Scientist: The target is a bacterial DUF960 domain-containing protein: MEQTSRSLFPLVNIWLDETPTSFTHAFLERLDYEWMIEIVNPYPIPIMETKEFILNISIEQADGMTFSSIPIESYNIEVGNEFTIYRFHMYPPA

The starting binder is a nanobody: EVQLVESGGGLVQPGGSLRLSCAASGFTFSDNTMSWVRQAPGKGLEWVATIKQDGSDKDYVDSVQGRFTISRDNAKKSLYLQMNSLRAEDTAVYYCARPEIRYGDPVHKQFKRGQGTLVTVSS

Predicted structure:
């Protein structure tokens, strides 16, 4: 059992590098020293020949709170048989 | 653990030059495309330059084309950015980044940046 405080916030809108992105579901997890955003089946992914990565993410939580252009520290992609999951890690915004 | 440590930032006058370095560890450096990205005060991250694994193919954002040169030394696991003719709008924290996507295991890193090095261009 994890003993650290954390909170999960469902997301209703996401922008990857200013591109509105649809998804099956997504949430923000606020941990002590980092935020993590998990997005299932995001589309579209704004990747170009010379820029093969996502740098910033904007979100709207279901409670109406928004955060714009959060700089990404790192992210991973998990590809399963039935779904694709992106997990973004970042420092908590000020 | 993947580590990227940037250095070489500082205060420089407009028209001046700086050379940034990035020391990489925890992955096979020579198998990865590498990039520089930057964050100007109050803004998000902006891509600056990318270099392919063997150093032959280089791409730059339009605003730095002809002034900045990206390079790498695979033997030293190091990435460099030579910045010439610096302008006030180049003021930013500069980050070394590994943008290459890898698949295999169910989870792997697709993007990672270091802590950054501050470049301030001011008279």
């Amino acid at each position: 059992m994890e003993q650290t405080s954390r909170s999960l916030f469902p997301l209703v809108n996401i922008w990857l590098d200013e591109t509105p992105t649809s998804f099956t579901h997504a949430f923000l997890e606020r941990l002590d020293y980092e935020w993590m955003i998990e997005i299932v089946n995001p589309y579209p992914i704004p990747i170009m020949e010379t820029k093969e990565f996502i740098l910033n993410i904007s979100i709207e939580q279901a409670d109406g709170m928004t955060f714009s252009s959060i700089p990404i520290e790192s992210y991973n992609i998990e590809v399963g048989n039935e779904f694709t999951i992106y997990r973004f890690h970042m420092y908590p915004p000020a | 653990e993947v580590q990227l440590v940037e250095s070489g930032g500082g205060l420089v006058q407009p028209g001046g030059s700086l050379r940034l370095s990035c020391a990489a560890s925890g992955f096979t450096f020579s198998d990865n495309t590498m990039s520089w990205v930057r964050q100007a005060p109050g803004k998000g991250l902006e891509w600056v330059a990318t270099i392919k694994q063997d150093g032959s193919d280089k791409d730059y954002v339009d605003s730095v084309q002809g002034r900045f040169t990206i390079s790498r030394d695979n033997a030293k696991k190091s990435l460099y950015l030579q910045m010439n003719s610096l302008r006030a709008e180049d003021t930013a924290v500069y980050y070394c980044a590994r943008p290459e996507i890898r698949y295999g295991d169910p989870v792997h890193k697709q993007f990672k940046r270091g802590q950054g090095t501050l470049v301030t261009v001011s008279s």

Where do they meet?

Colleague: The binder's CDR3 loop pairs with the target strand around Glu73 and Tyr75, while its framework covers target Phe53, Leu55 and Pro71. Numbering is sequential along each chain, not by antibody convention. Every structure and binding outcome here is computed, not measured.

Scientist: Take D59R/P99L/Q110S. The old residues touch target Thr50, Phe53 and Tyr75 through Ile77, respectively. Is binding unchanged?

Colleague: No, predicted binding goes up, making this mutant the incumbent, the base for further replacements. Binder Arg59 adds target Glu49, and Leu99 meets target Glu52. Binder Ser110 loses a backbone hydrogen bond to target Tyr75, but binder Val107 gains one to target Val79. The loop may settle better, though no single replacement can be credited.

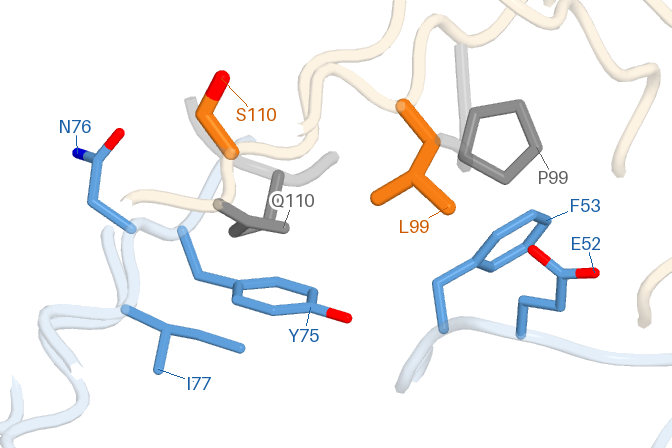
Q110S and P99L, with old side chains gray, new ones orange, and target residues including Glu52, Phe53 and Tyr75 blue. These views use one predicted model apiece and draw its polar contacts as dashes; only those that persist from model to model count as bonds in the text.

Scientist: In T50A/K109E/F111Y, binder Thr50 has no steady partner, Lys109 bonds to target Ile77's backbone, and Phe111 nestles against target Phe53, Leu55 and Ile72 through Tyr75. Does it attach better?

Colleague: No, it is predicted to attach less well. Binder Tyr111 keeps the ring's contacts, but Glu109 loses the backbone bond, a possible cause.

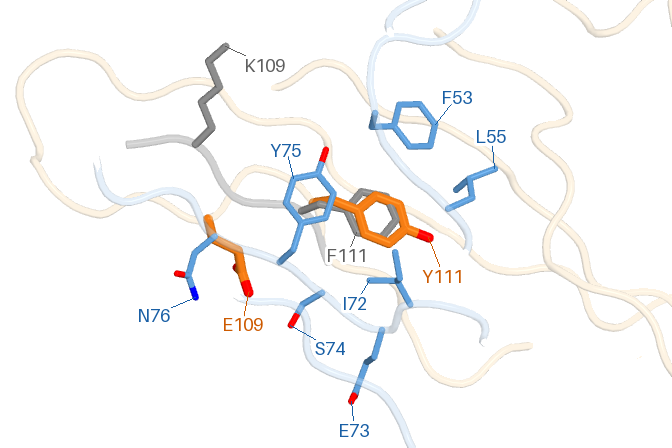
F111Y and K109E beside target Phe53, Leu55 and Tyr75.

Scientist: Binder Ser35 touches target Phe53, while Pro106 and His108 touch target Glu78. With S35Q/P106N/H108Y, is binding tightened or loosened?

Colleague: Loosened, by the look of the prediction. Binder Asn106 hydrogen-bonds to target Glu78, but binder Val37, Leu99 and Phe111 lose contacts, which may outweigh that gain.

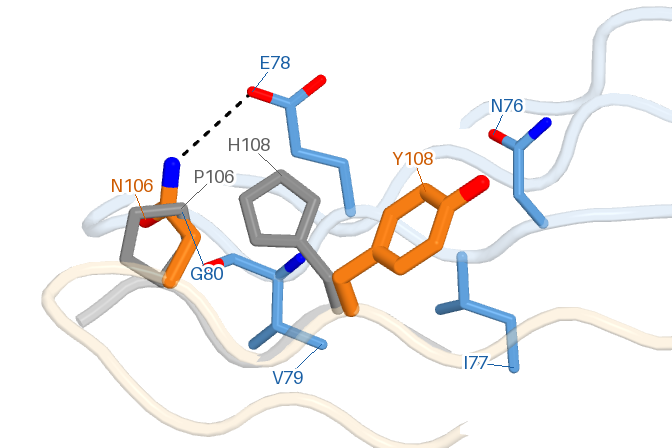
P106N and H108Y beside target Asn76, Glu78 and Val79.

Scientist: P106V/V107I/F111K changes the residues meeting target Glu78, Val79 and the Phe53 patch. An improvement or a liability?

Colleague: A large predicted liability, with no reliable bound arrangement. Putting lysine's charge into a hydrophobic patch is a plausible cause.

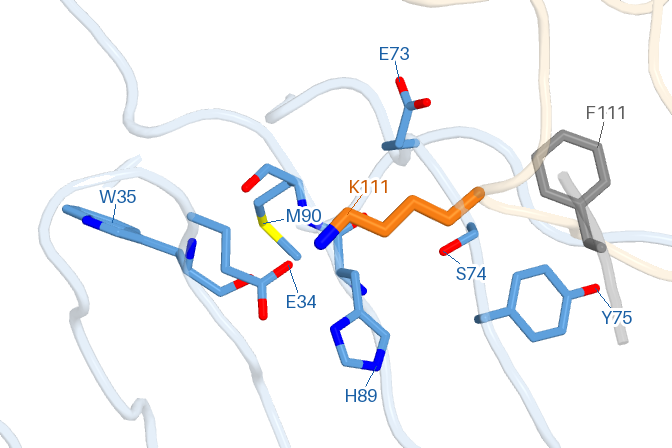
F111K laid onto the earlier pose, near target Glu73, Ser74 and Tyr75.

Scientist: In R59D/L99F/P106T, the outgoing arginine touches target Glu49 and Thr50, the leucine target Glu52, and the proline target Glu78. Does binding stay the same?

Colleague: No, computed binding rises, and this becomes the incumbent. Binder Phe99 reaches target Glu52, Phe53 and Tyr75, while Asp59 and Thr106 touch less than their predecessors. Aromatic packing probably helps, though it isn't isolated.

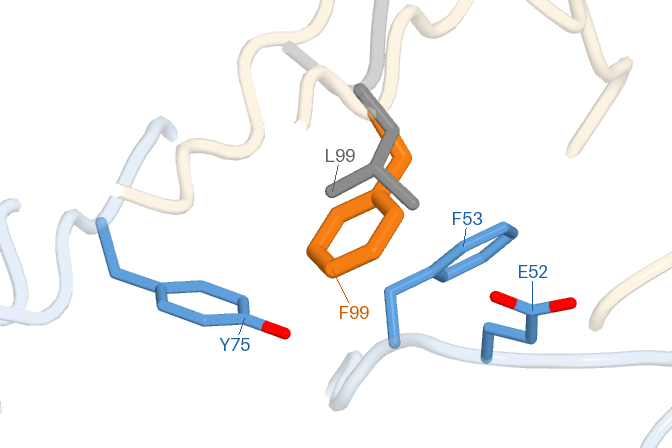
L99F beside target Glu52, Phe53 and Tyr75.

Scientist: T50V/F99W/K109S changes that phenylalanine, the lysine bonded to target Ile77, and binder Thr50, which grazes the target's own Thr50. Is attachment better?

Colleague: No, it is modelled as worse. Binder Trp99 trades target Glu52 and Tyr75 for Met48, and framework Val37 and Trp47 lose contacts. The larger ring may fit awkwardly.

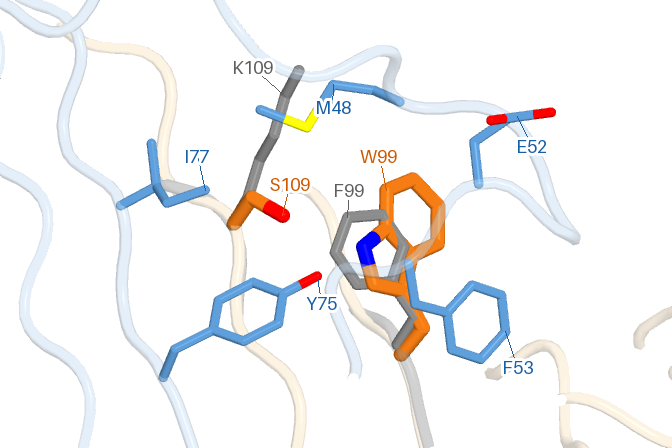
F99W and K109S beside target Met48, Phe53 and Ile77.

Scientist: S35K/T106A/K109E alters residues touching target Phe53, Val79 (faintly) and Ile77. Tighter or looser?

Colleague: Much looser, in the prediction. The contacts largely persist and don't explain it, although binder Lys35 might pay for placing a charge against target Phe53.

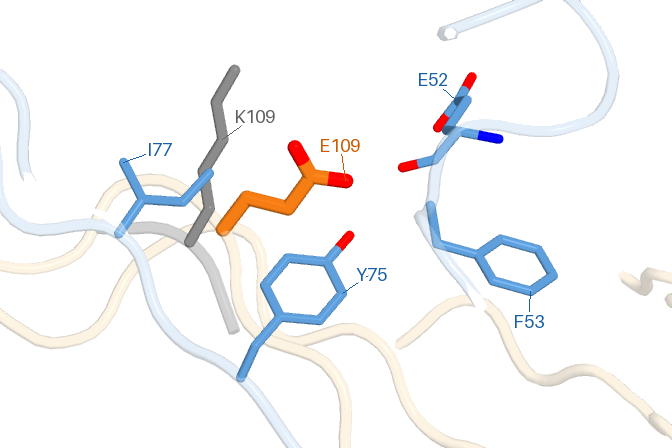
K109E beside target Glu52, Tyr75 and Ile77.

Scientist: F99R alone removes the ring lying against target Glu52, Phe53 and Tyr75. Does it help, or is it a liability?

Colleague: It's a large predicted liability. Binder Arg99 retains only target Phe53, which binder Val37 no longer reaches. A flexible, charged side chain seems a poor substitute among aromatic neighbours.

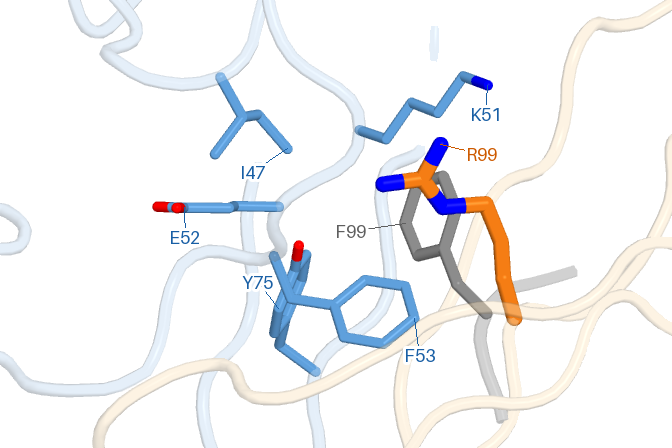
F99R beside target Glu52, Phe53 and Tyr75.

Scientist: F99R/V107I/F111Y also changes the valine grazing target Ile77 and Val79, and the other ring on target Phe53. Is binding unchanged?

Colleague: No, predicted binding falls steeply. Binder Tyr111 preserves its contacts and Ile107 rests on target Val79, but Arg99 again keeps only target Phe53 and probably explains much of the loss.

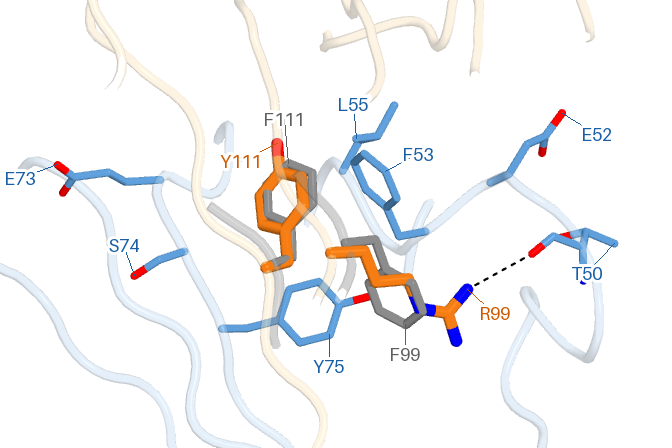
F111Y and F99R beside target Phe53, Leu55 and Tyr75.

Scientist: Binder Ser110 touches target Asn76. After S110T, does the binder attach better?

Colleague: No, about as before, by computation. Binder Thr110 has no steady partner and Phe99 loses target Glu52, suggesting that neither contact matters much.

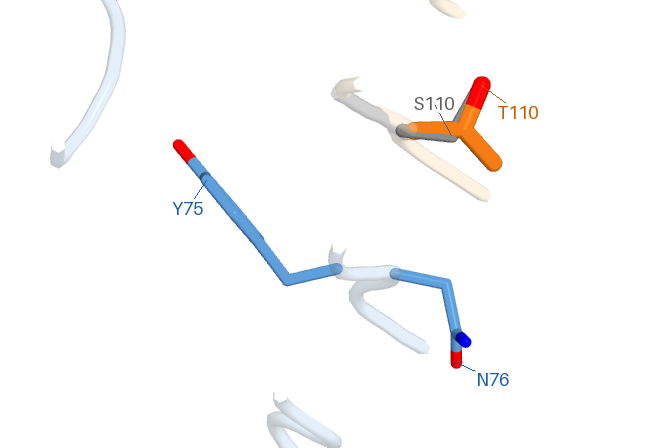
S110T beside target Tyr75 and Asn76.

Scientist: F99R/D105P/K109V replaces the ring on target Glu52, Phe53 and Tyr75, an aspartate without steady contacts, and the lysine on target Ile77. Tightened or loosened?

Colleague: Loosened, as modelled. Binder Arg99 forms a salt bridge with target Glu52, and the strand pairing slips, joining binder Val109 to target Tyr75. Binder Ser35, Val37 and Gln39 lose contacts, so the new bonds may compensate only partly.

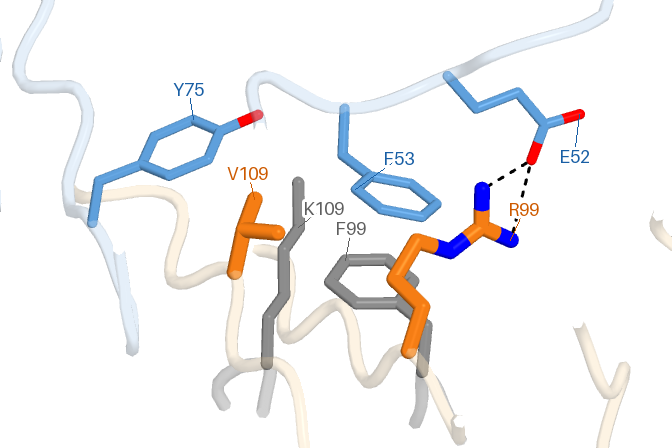
F99R and K109V near target Glu52, Phe53 and Tyr75, with the old binder laid onto the new pose.

Scientist: I101N/K109F/F111V changes residues that graze target Glu52, bond to target Ile77 and cover the Phe53 patch. Improvement or liability?

Colleague: A large liability, the prediction says. The pose shifts, with binder Phe109 on target Phe53, Tyr75 and Ile77, and Val111 making only a backbone bond to target Glu73. Binder Ser35 and Val37 leave the patch, and perhaps polar Asn101 and small Val111 cannot compensate.

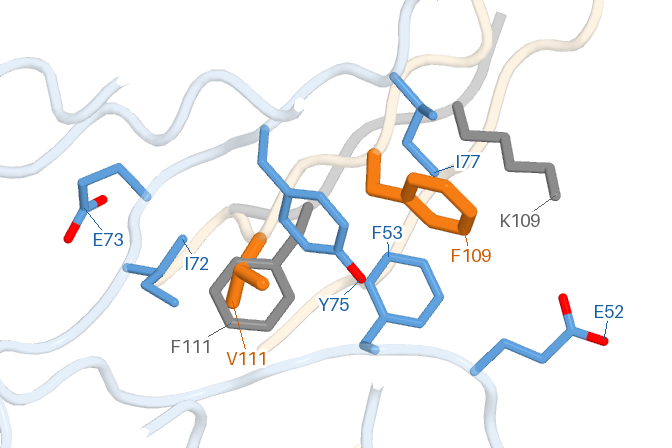
F111V and K109F near target Phe53, Glu73 and Tyr75, with the old binder laid onto the new pose.

Scientist: F111L alone removes the ring touching target Phe53, Leu55 and Ile72 through Tyr75. Does that leave binding unchanged?

Colleague: No, predicted binding goes up, giving a new incumbent. The pose shifts, and binder Leu111 makes just a backbone bond to target Glu73. Binder Ser35 and Val37 again leave the patch, but Phe99 gains target Leu55, Ile101 target Phe53, and Thr106 target Glu78. The benefit seems to come from reseating the loop.

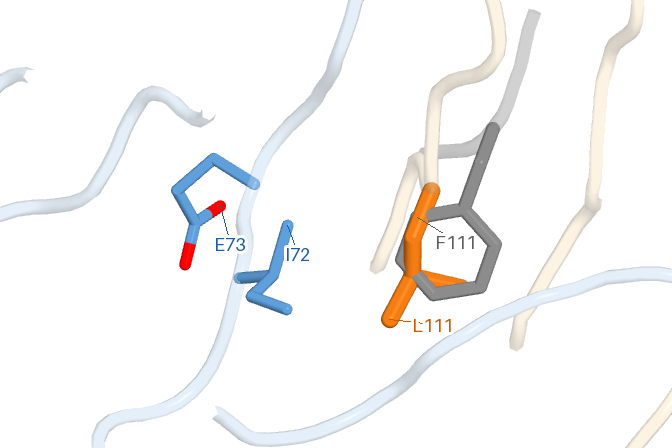
F111L near target Ile72 and Glu73, with the old binder laid onto the new pose.

Scientist: In D59T/F99L/S110K, the old aspartate grazes target Thr50, the phenylalanine covers target Phe53 and Leu55, and the serine meets target Ser74. Any better attachment?

Colleague: No, it is predicted to be about as before, so the incumbent stays. Binder Leu99 and Leu111 both touch target Phe53 as Ile101 lets go, perhaps an even exchange. Binder Lys110 still meets target Ser74.

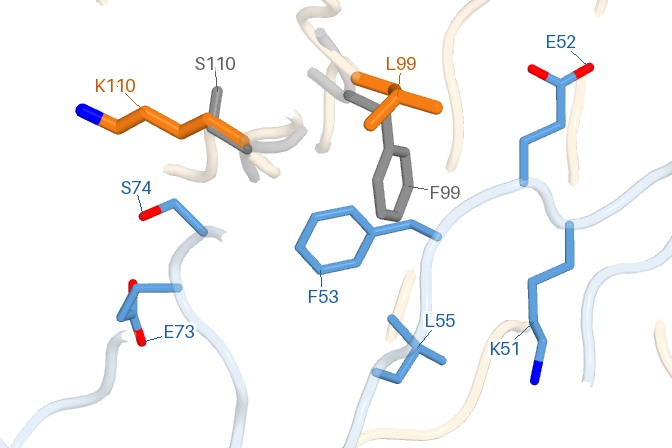
F99L and S110K beside target Glu52, Phe53 and Ser74.

Scientist: Binder Val107 lies against target Ile77 and bonds to its backbone. Does V107H tighten or loosen binding?

Colleague: It loosens it, by the look of the model. The backbone bond survives but the packing goes, suggesting that valine's hydrophobic contact matters in itself.

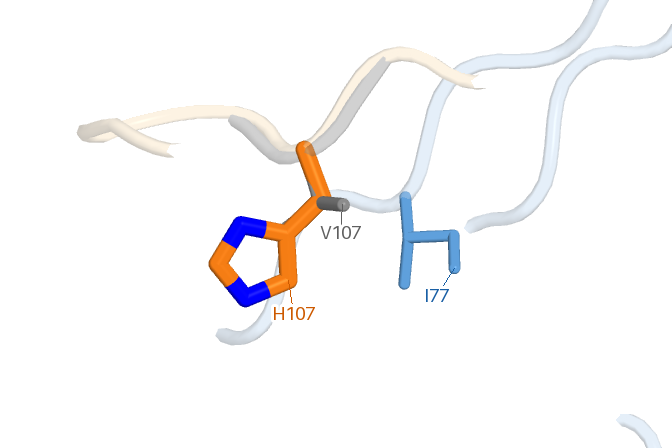
V107H beside target Ile77.

Scientist: F99N/T106R/H108W replaces the ring on target Phe53 and Leu55, the threonine on target Glu78, and the histidine hydrogen-bonded to target Asn76. Help or liability?

Colleague: A large computed liability. Binder Arg106 gains a salt bridge to target Glu78, but Asn99 loses target Leu55, and hydrogen bonds to the backbone of target Glu52 and Glu73 disappear. A charge pair apparently cannot repay those losses.

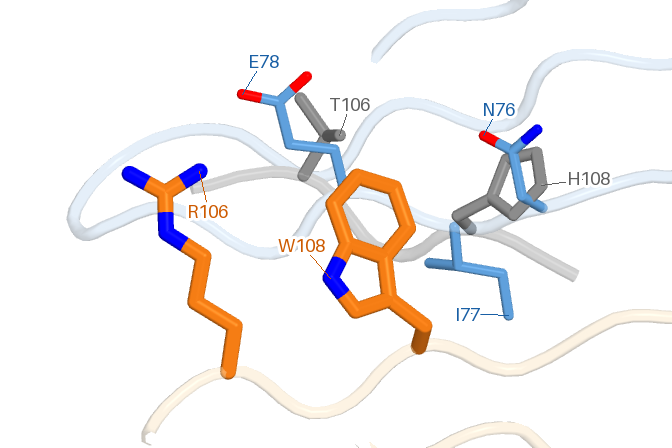
H108W and T106R near target Asn76 and Glu78, with the old binder laid onto the new pose.

Scientist: F99D/E100L/V107Y changes that same ring, a glutamate brushing target Phe53, and the valine on target Ile77. Does binding hold steady?

Colleague: No, predicted binding drops sharply, and no dependable pose emerges. An acid facing the hydrophobic patch and a bulky tyrosine at the strand could both contribute.

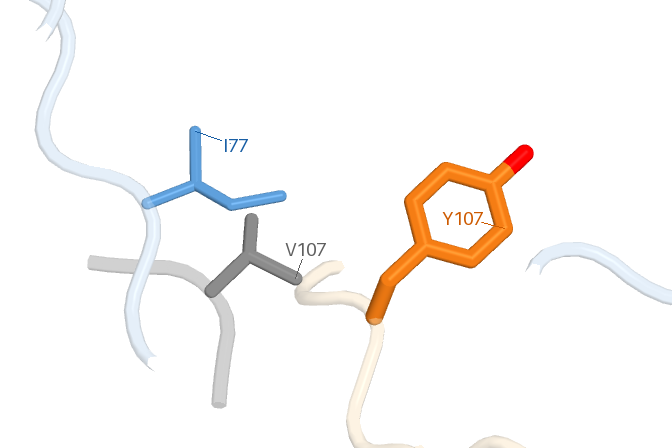
V107Y laid onto the earlier pose, near target Ile77.

Scientist: E100W changes only that glutamate at the fringe of target Phe53. Does the mutant attach better?

Colleague: No, it is expected to attach less well. Binder Trp100 still only brushes target Phe53, while Thr106 swaps target Glu78 for Asn76. The contacts offer no clear explanation.

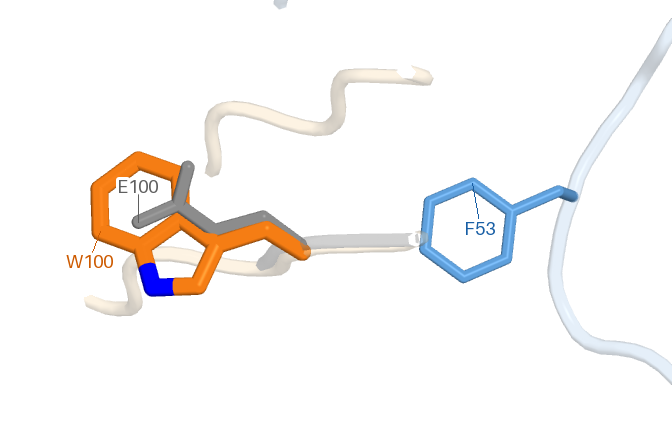
E100W beside target Phe53.

Scientist: I101H/V107L/H108W alters the partners of target Phe53, Ile77 and Asn76. Is binding tightened or loosened?

Colleague: Loosened, according to the prediction. Binder His101 trades target Phe53 for a hydrogen bond to Glu52, Leu107 holds target Ile77, and Trp108 spreads over target Ser74 through Asn76 and His89 without histidine's hydrogen bond. Broader contact may not replace the specific interactions lost.

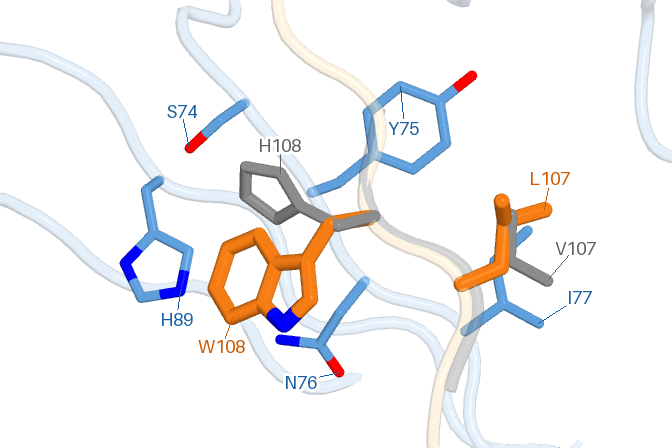
H108W and V107L beside target Asn76, Ile77 and His89.

Scientist: Which design comes out best overall?

Colleague: The incumbent carrying P99F/P106T/Q110S/F111L, predicted to bind far better than the start, with a confidently modelled interface: EVQLVESGGGLVQPGGSLRLSCAASGFTFSDNTMSWVRQAPGKGLEWVATIKQDGSDKDYVDSVQGRFTISRDNAKKSLYLQMNSLRAEDTAVYYCARFEIRYGDTVHKSLKRGQGTLVTVSS

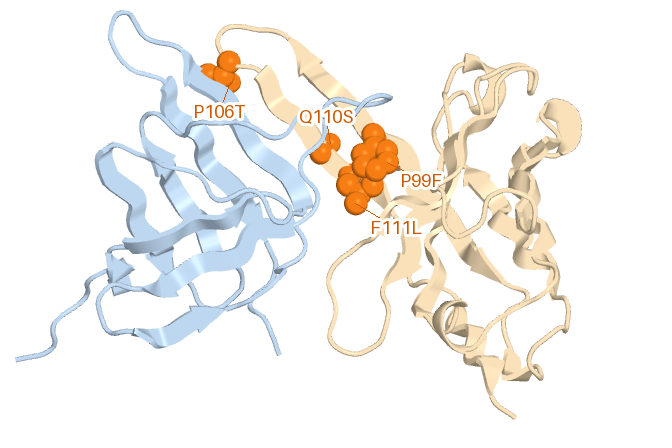
The final complex, target pale blue and binder pale orange, with side chains that differ from the start as orange spheres.

Scientist: So what does this target want from a binder?

Colleague: The predictions favor a CDR3 that pairs with the target strand, the backbones of binder Val107, Lys109 and Leu111 bonding to target Ile77, Tyr75 and Glu73. They also favor hydrophobic cover for target Phe53 and Leu55, supplied by binder Phe99 with help from Ile101. Around that core, binder His108 hydrogen-bonds to target Asn76, Leu45 bonds to target Asn56, and Arg113 forms a salt bridge with target Glu73.

On the binder, leucine is preferred to phenylalanine at 111 and valine to histidine at 107, while 110 looks tolerant. Position 99 suits phenylalanine, with leucine tolerated in one combination. Avoid arginine there and tryptophan at 100. Mutants with asparagine, aspartate or tryptophan at 99, or without Lys109, also fare worse, though always alongside other replacements. Added bulk or a salt bridge does not appear worth disturbing the backbone pairing or the hydrophobic cover.